# Side-chain substitutions in a minibinder against a RelE/ParE family toxin

A histidine just ahead of an arginine-rich loop marks the site examined here, on a bacterial RelE/ParE family toxin from a type II toxin-antitoxin system. All structures and outcomes were computed, and no affinity was measured.

Target sequence: MKVEYHPAVEKELREIIKYYNGCAAGLGSDFLVEFEKQVASIISNPFLWVEIEKGVRRTLLRRFPYVIYFRIVNPGLLRITVVKHQRRHPRFGRR

Starting binder sequence: QKRSEAEIYRLARRYARAYVEFQKADNELAAALNSGASPEERRRAERRLERAQKKFDVIDDEFWEFIDSGDDAALVMRLFFLFVRAAELN

The binder had 90 residues and met the target with three helices. Helix 1 crossed target R58 and L60, helix 2 faced H85 through R87, and helix 3 lay against the R62 to P65 loop and a neighbouring helix. Each round altered the incumbent, the best design so far, and was compared with it.

## Round 1: D60H

The D60H variant was predicted to lose affinity. In helix 2, D60 had hydrogen-bonded to target H85. The variant could not be placed reliably on the target, so its contacts offered no explanation. The starting design remained the incumbent.

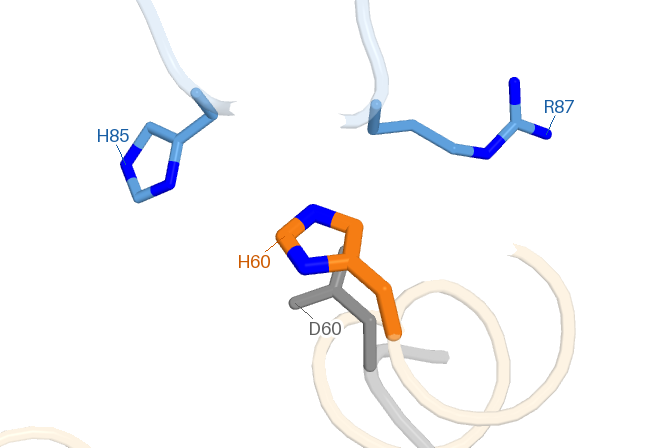
D60H beside target H85 and R87, with the old side chain gray, the new one orange and target residues blue. Only one of the repeated predictions is pictured each time, with dashes for its possible hydrogen bonds; only those that persist from model to model count as bonds in the text.

## Round 2: F80Y+R85E

When F80Y+R85E was applied, modelled binding strengthened. In helix 3, F80 had rested against target F64 and P65, whereas Y80 lay against R63 and hydrogen-bonded to its backbone. Binder R85 had held a positive charge near target R63; E85 instead formed a salt bridge with R62. Either the added hydroxyl or the charge reversal could have helped, and both were carried forward.

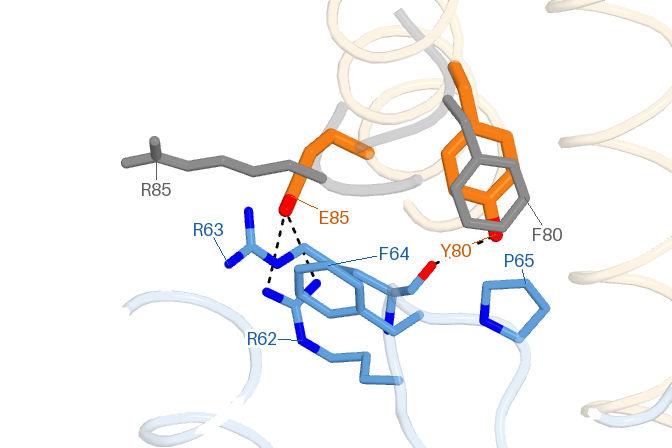
F80Y+R85E with target R62, R63, F64 and P65.

## Round 3: D60F

D60F gave a binder predicted to bind far more weakly than the incumbent. Phenylalanine removed the helix 2 carboxylate that had hydrogen-bonded to target H85, and again no dependable pose emerged. A nonpolar ring may have been ill suited to this polar patch. The substitution was discarded.

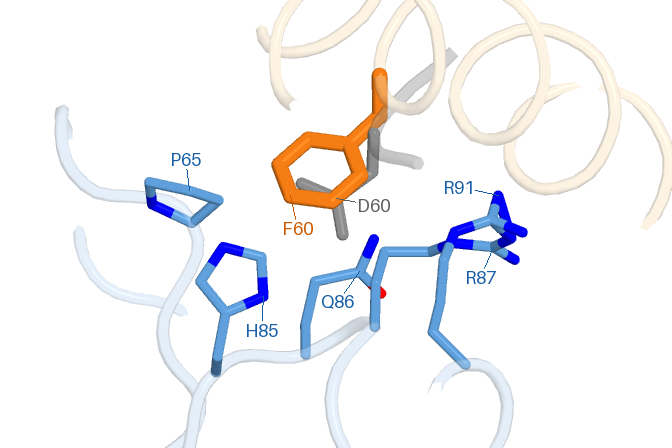
D60F with target P65, H85, Q86, R87 and R91.

## Round 4: A30Q

Following A30Q, the complex showed improved predicted binding. A30, in helix 1, had only grazed target L48 and V50. The longer glutamine lay against V50 and hydrogen-bonded to its backbone, plausibly anchoring this end of the helix. Binder L33 and N34 also met V50, although N34 left target L48. This variant became the incumbent.

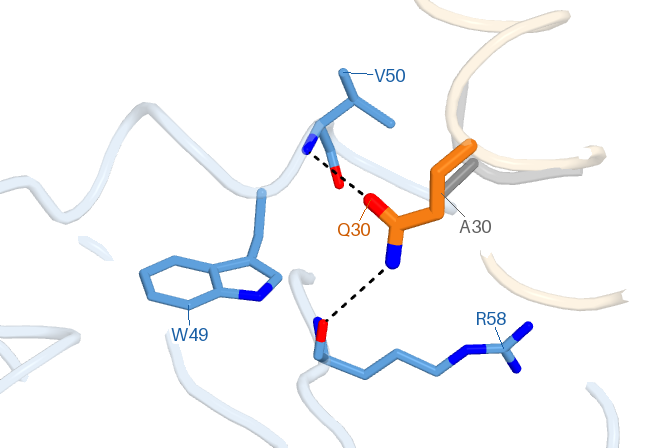
A30Q with target W49, V50 and R58, the old binder superposed on the new pose.

## Round 5: D60Q+W64Y

For this binder, D60Q+W64Y was roughly neutral in the prediction. In the incumbent, D60 now formed a salt bridge with target R87; Q60 traded it for hydrogen bonds to H85 and the R87 backbone. Y64, also in helix 2, kept the tryptophan's contact with target Y19, reached R88 and hydrogen-bonded to Y20. These gains may have been offset by the lost salt bridge and by binder F56 leaving target H85 and R87. Neither substitution was kept.

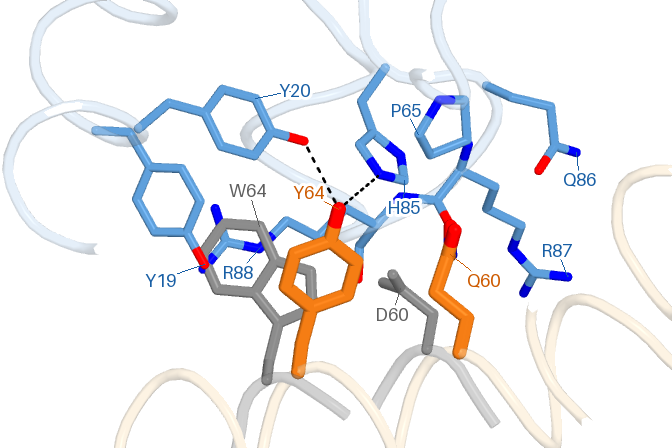
D60Q+W64Y with target Y19, Y20, P65, H85, Q86, R87 and R88.

## Round 6: D61E+Y80N

With D61E+Y80N in place, the binder was expected to bind less well. The longer E61 in helix 2 lost the aspartate's salt bridge to target R87, and the shorter N80 lost the tyrosine's hydrogen bond to the R63 backbone. Each barely reached its former partner. The two losses could not be weighed separately, and the incumbent stood.

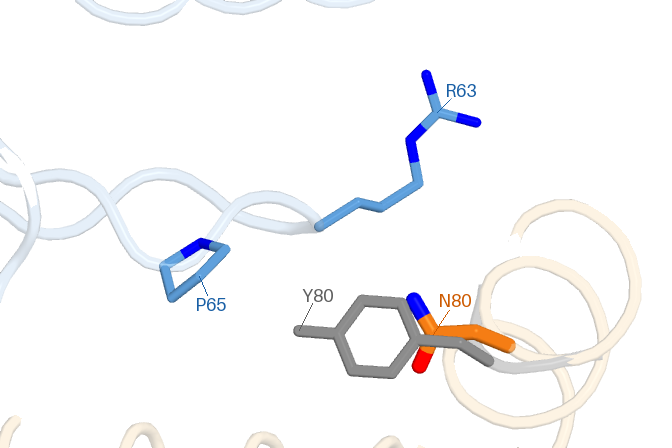
Y80N with target R63 and P65.

## Round 7: Y80W

The Y80W variant was predicted to lose affinity. Tryptophan spread over target R63, F64 and P65 but gave up the hydrogen bond to the R63 backbone, while binder F56 lost contact with target H85 and R87. Broader ring contact apparently did not replace a well-placed hydroxyl. Y80 was retained.

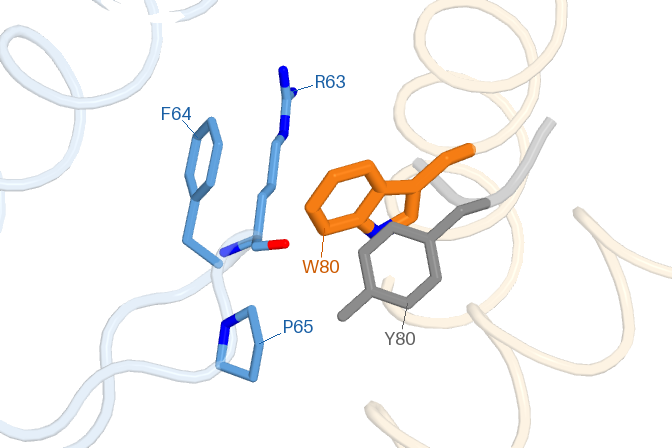
Y80W with target R63, F64 and P65.

## Round 8: D26V

Applying D26V weakened modelled binding. In helix 1, D26 had both touched target L60 and formed a salt bridge with R58. Valine preserved only the L60 contact, and binder Q30 lost its hydrogen bond to target V50. The charge therefore seemed important here, and D26 stayed.

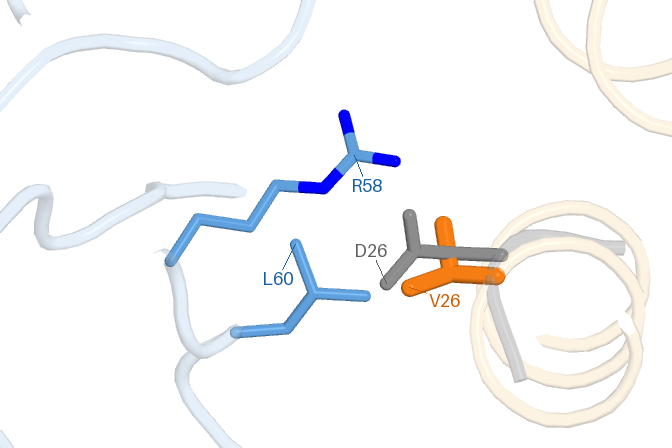
D26V with target R58 and L60.

## Round 9: D60Y

The D60Y binder was computed to bind more weakly than the incumbent. Tyrosine hydrogen-bonded to target H85 and lay against H85 and R87, but the salt bridge to R87 disappeared, as did binder F56's contacts with both residues. With histidine and phenylalanine also faring poorly, and glutamine tolerated alongside W64Y, ring bulk was a plausible liability. D60 was retained.

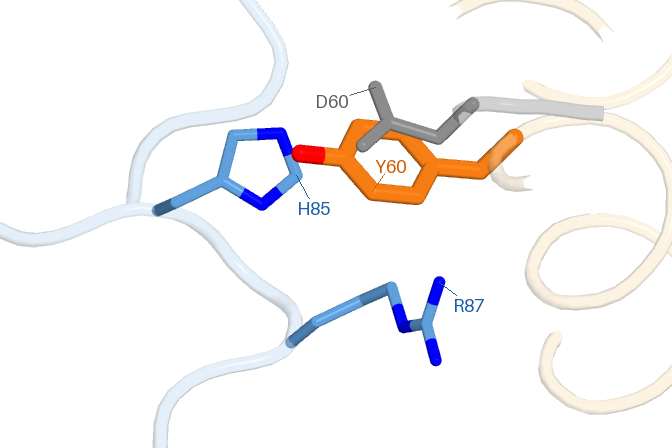
D60Y with target H85 and R87.

## Round 10: Q53N

Following Q53N, predicted binding was essentially unchanged. Shortening this helix 2 amide removed its hydrogen bond to target Q86 and left only a glancing contact, suggesting that the bond contributed little in this design. The incumbent kept Q53.

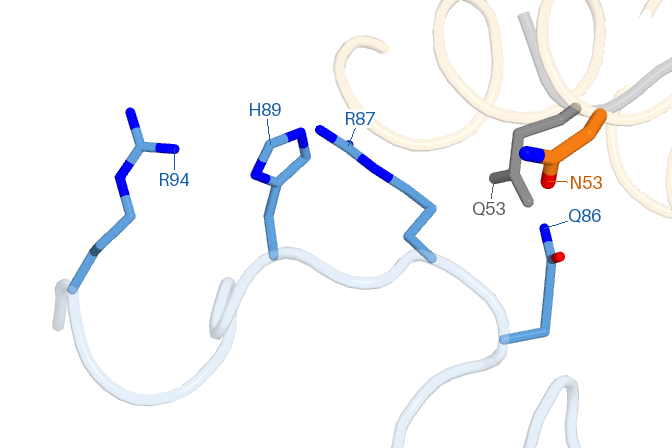
Q53N with target Q86, R87, H89 and R94.

## Round 11: E85N

E85N hindered predicted binding. In the incumbent, E85 formed salt bridges with target R62 and R63, whereas the shorter, neutral asparagine scarcely reached R63. Together with round 2, this suggested that an acid suited the position better than a neutral or basic residue. E85 stayed.

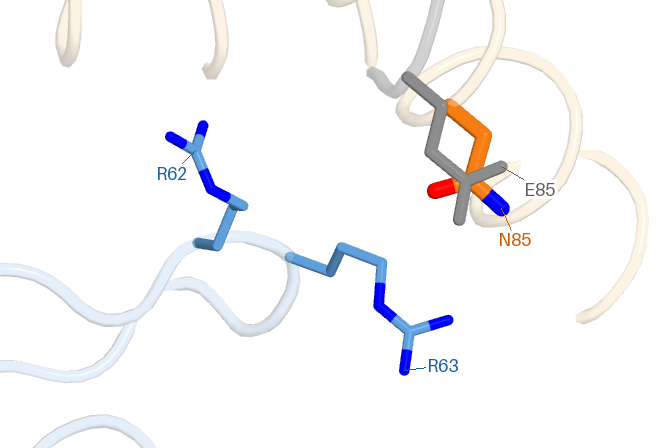
E85N with target R62 and R63.

## Round 12: E88Q

With E88Q in place, the binder was expected to bind far better. Near the end of helix 3, E88 had formed a salt bridge with target R62; glutamine hydrogen-bonded to that residue's backbone instead. Binder Q53 also gained contacts with the target's Q86 backbone and R88. An amide can donate a hydrogen bond where a carboxylate cannot, which may have mattered with binder E85 already supplying negative charge. E88Q was carried forward.

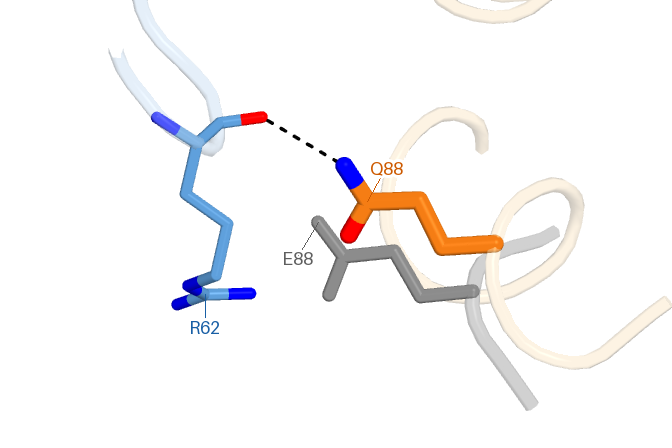
E88Q with target R62.

## Round 13: M77Y

The M77Y variant was predicted to gain affinity. In helix 3, M77 had touched target L27. Tyrosine kept that contact, extended over target Y20 and C23, and hydrogen-bonded to target Y19. Its ring and hydroxyl appeared to suit this helical surface of mixed polarity. Binder Y15 also regained a hydrogen bond to target H85. The variant became the incumbent.

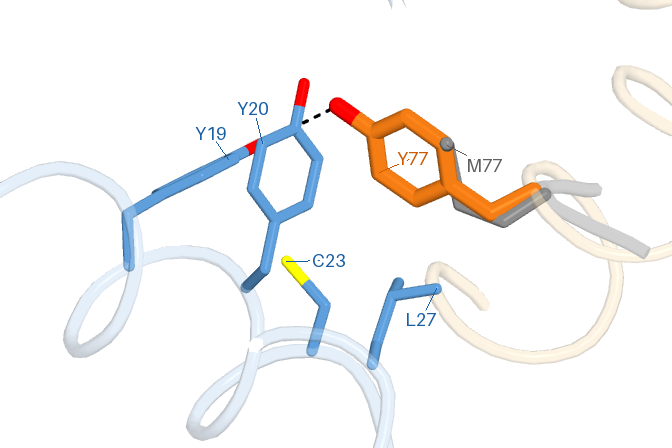
M77Y with target Y19, Y20, C23 and L27.

## Round 14: Q88D

When Q88D was applied, modelled binding weakened. Aspartate exchanged the hydrogen bond to the target R62 backbone for a salt bridge with R62, while binder E85 lost its own bridge to that arginine. Both acids had now fared worse than glutamine, perhaps because they competed with E85 and could not donate to the backbone. Q88 was retained.

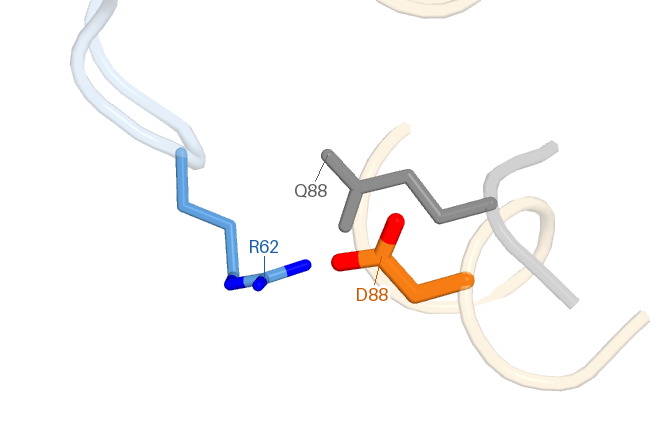
Q88D with target R62.

## Round 15: N34R+W64M

N34R+W64M gave a binder predicted to bind more strongly than the incumbent. In helix 1, R34 kept the asparagine's contact with target V50 and added a hydrogen bond to the L48 backbone. W64 had rested against target Y19, whereas M64 only brushed Y19 and H85. Binder E50 and D57 gained salt bridges with target R88. Neither substitution could be credited alone, and both were carried forward.

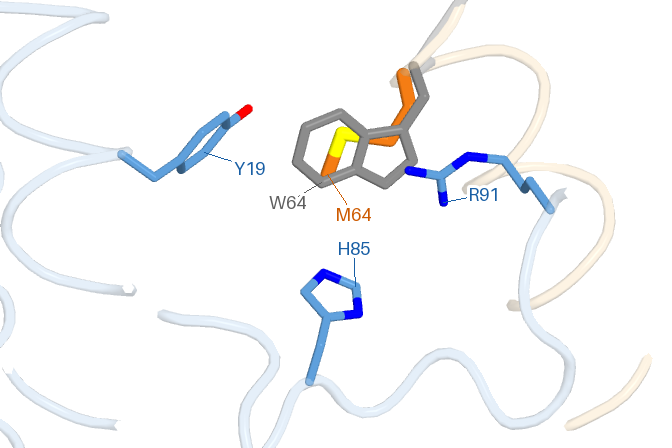
W64M with target Y19, H85 and R91.

## Round 16: D57N+F81L

Following D57N+F81L, the complex showed about the same predicted binding. In helix 2, N57 stayed against target R87 but lacked the aspartate's salt bridges to R87 and R88. In helix 3, L81 kept the phenylalanine's contacts with target R63 and F64 but lost L27. The contacts did not explain why these losses cost so little. The incumbent stood.

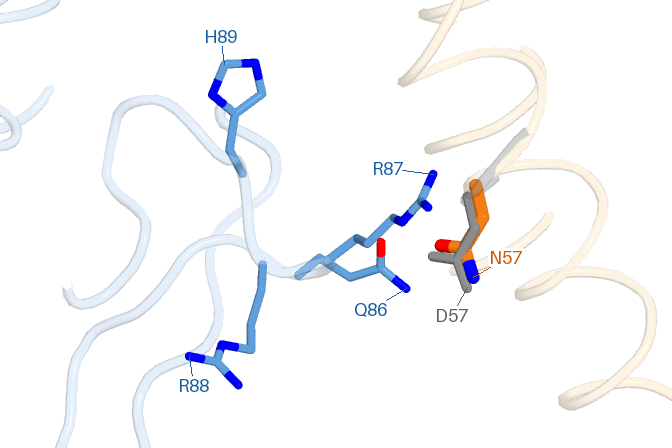
D57N with target Q86, R87, R88 and H89.

## Round 17: Y15L+F81R

Y15L+F81R greatly hindered predicted binding. In helix 1, Y15 had touched target P65 and hydrogen-bonded to H85; leucine made no stable contact. R81 still met target L27 and F64 and formed a salt bridge with D30, but brought positive charge close to R63. Binder Y80 also lost its hydrogen bond to the R63 backbone. Either the lost tyrosine or charge repulsion could have been responsible, and both substitutions were discarded.

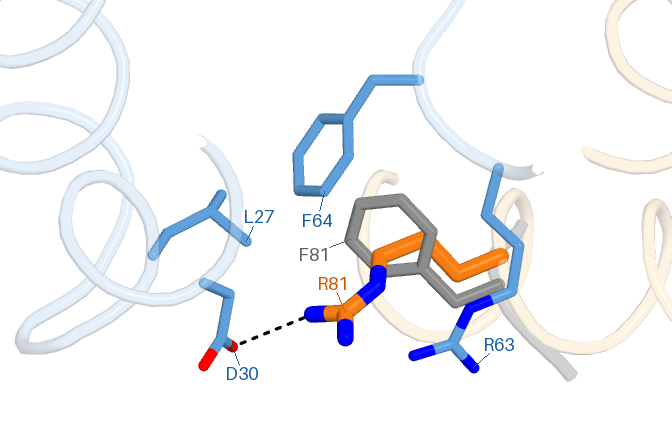
F81R with target L27, D30, R63 and F64.

## Round 18: Q23R+L33S

With Q23R+L33S in helix 1, the binder was expected to bind less well. Q23 had hydrogen-bonded to the backbones of target L61 and R62; arginine kept only the R62 bond and added positive charge beside a basic loop. S33 still touched target V50, though with less nonpolar surface than leucine. Binder Y15 also lost its contacts with target P65 and H85. The cause was not isolated, and the incumbent stood.

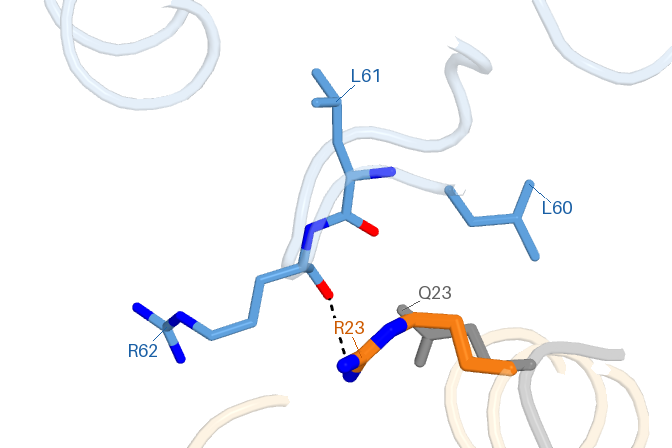
Q23R with target L60, L61 and R62.

## Final design

The best design came from round 15 and carried A30Q+N34R+W64M+M77Y+F80Y+R85E+E88Q. It was predicted to bind far better than the starting design, with a confidently modelled interface.

Final binder sequence: QKRSEAEIYRLARRYARAYVEFQKADNELQAALRSGASPEERRRAERRLERAQKKFDVIDDEFMEFIDSGDDAALVYRLYFLFVEAAQLN

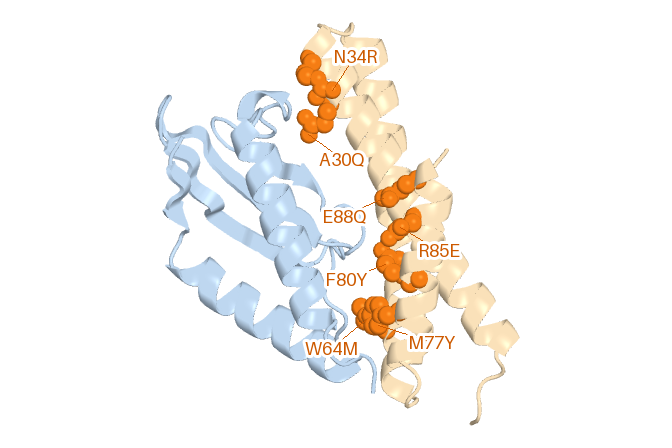
The final complex, with the target pale blue, the binder pale orange and side chains that differ from the start as orange spheres.

## What the predictions favored

The predictions favored acids facing the target's arginines: binder D26 at R58, E85 at R62 and R63, and D60 and D61 near R87. Binder D57 also bridged R87 and R88, although it was replaced at little cost alongside F81L.

Where the target offered backbone, they favored hydrogen-bonding side chains with sufficient reach, most clearly binder Q30 at target V50 and Q88 at R62. Binder Y80 at target R63, Q23 at L61 and R62, and R34 at L48 followed the same pattern, with less direct support.

Aromatic residues covered the less polar surfaces. Binder Y77 was preferred to methionine on the target helix, while binder Y15, Y19 and F81 flanked target F64 and P65; binder Y19 was never varied.

The predictions disfavored rings at binder position 60, acids at 88, tryptophan at 80, and loss of the acid at 26 or 85. Arginine at binder position 23, 81 or 85, beside the target's R62 and R63, also looked best avoided, though it was only ever compared in paired substitutions.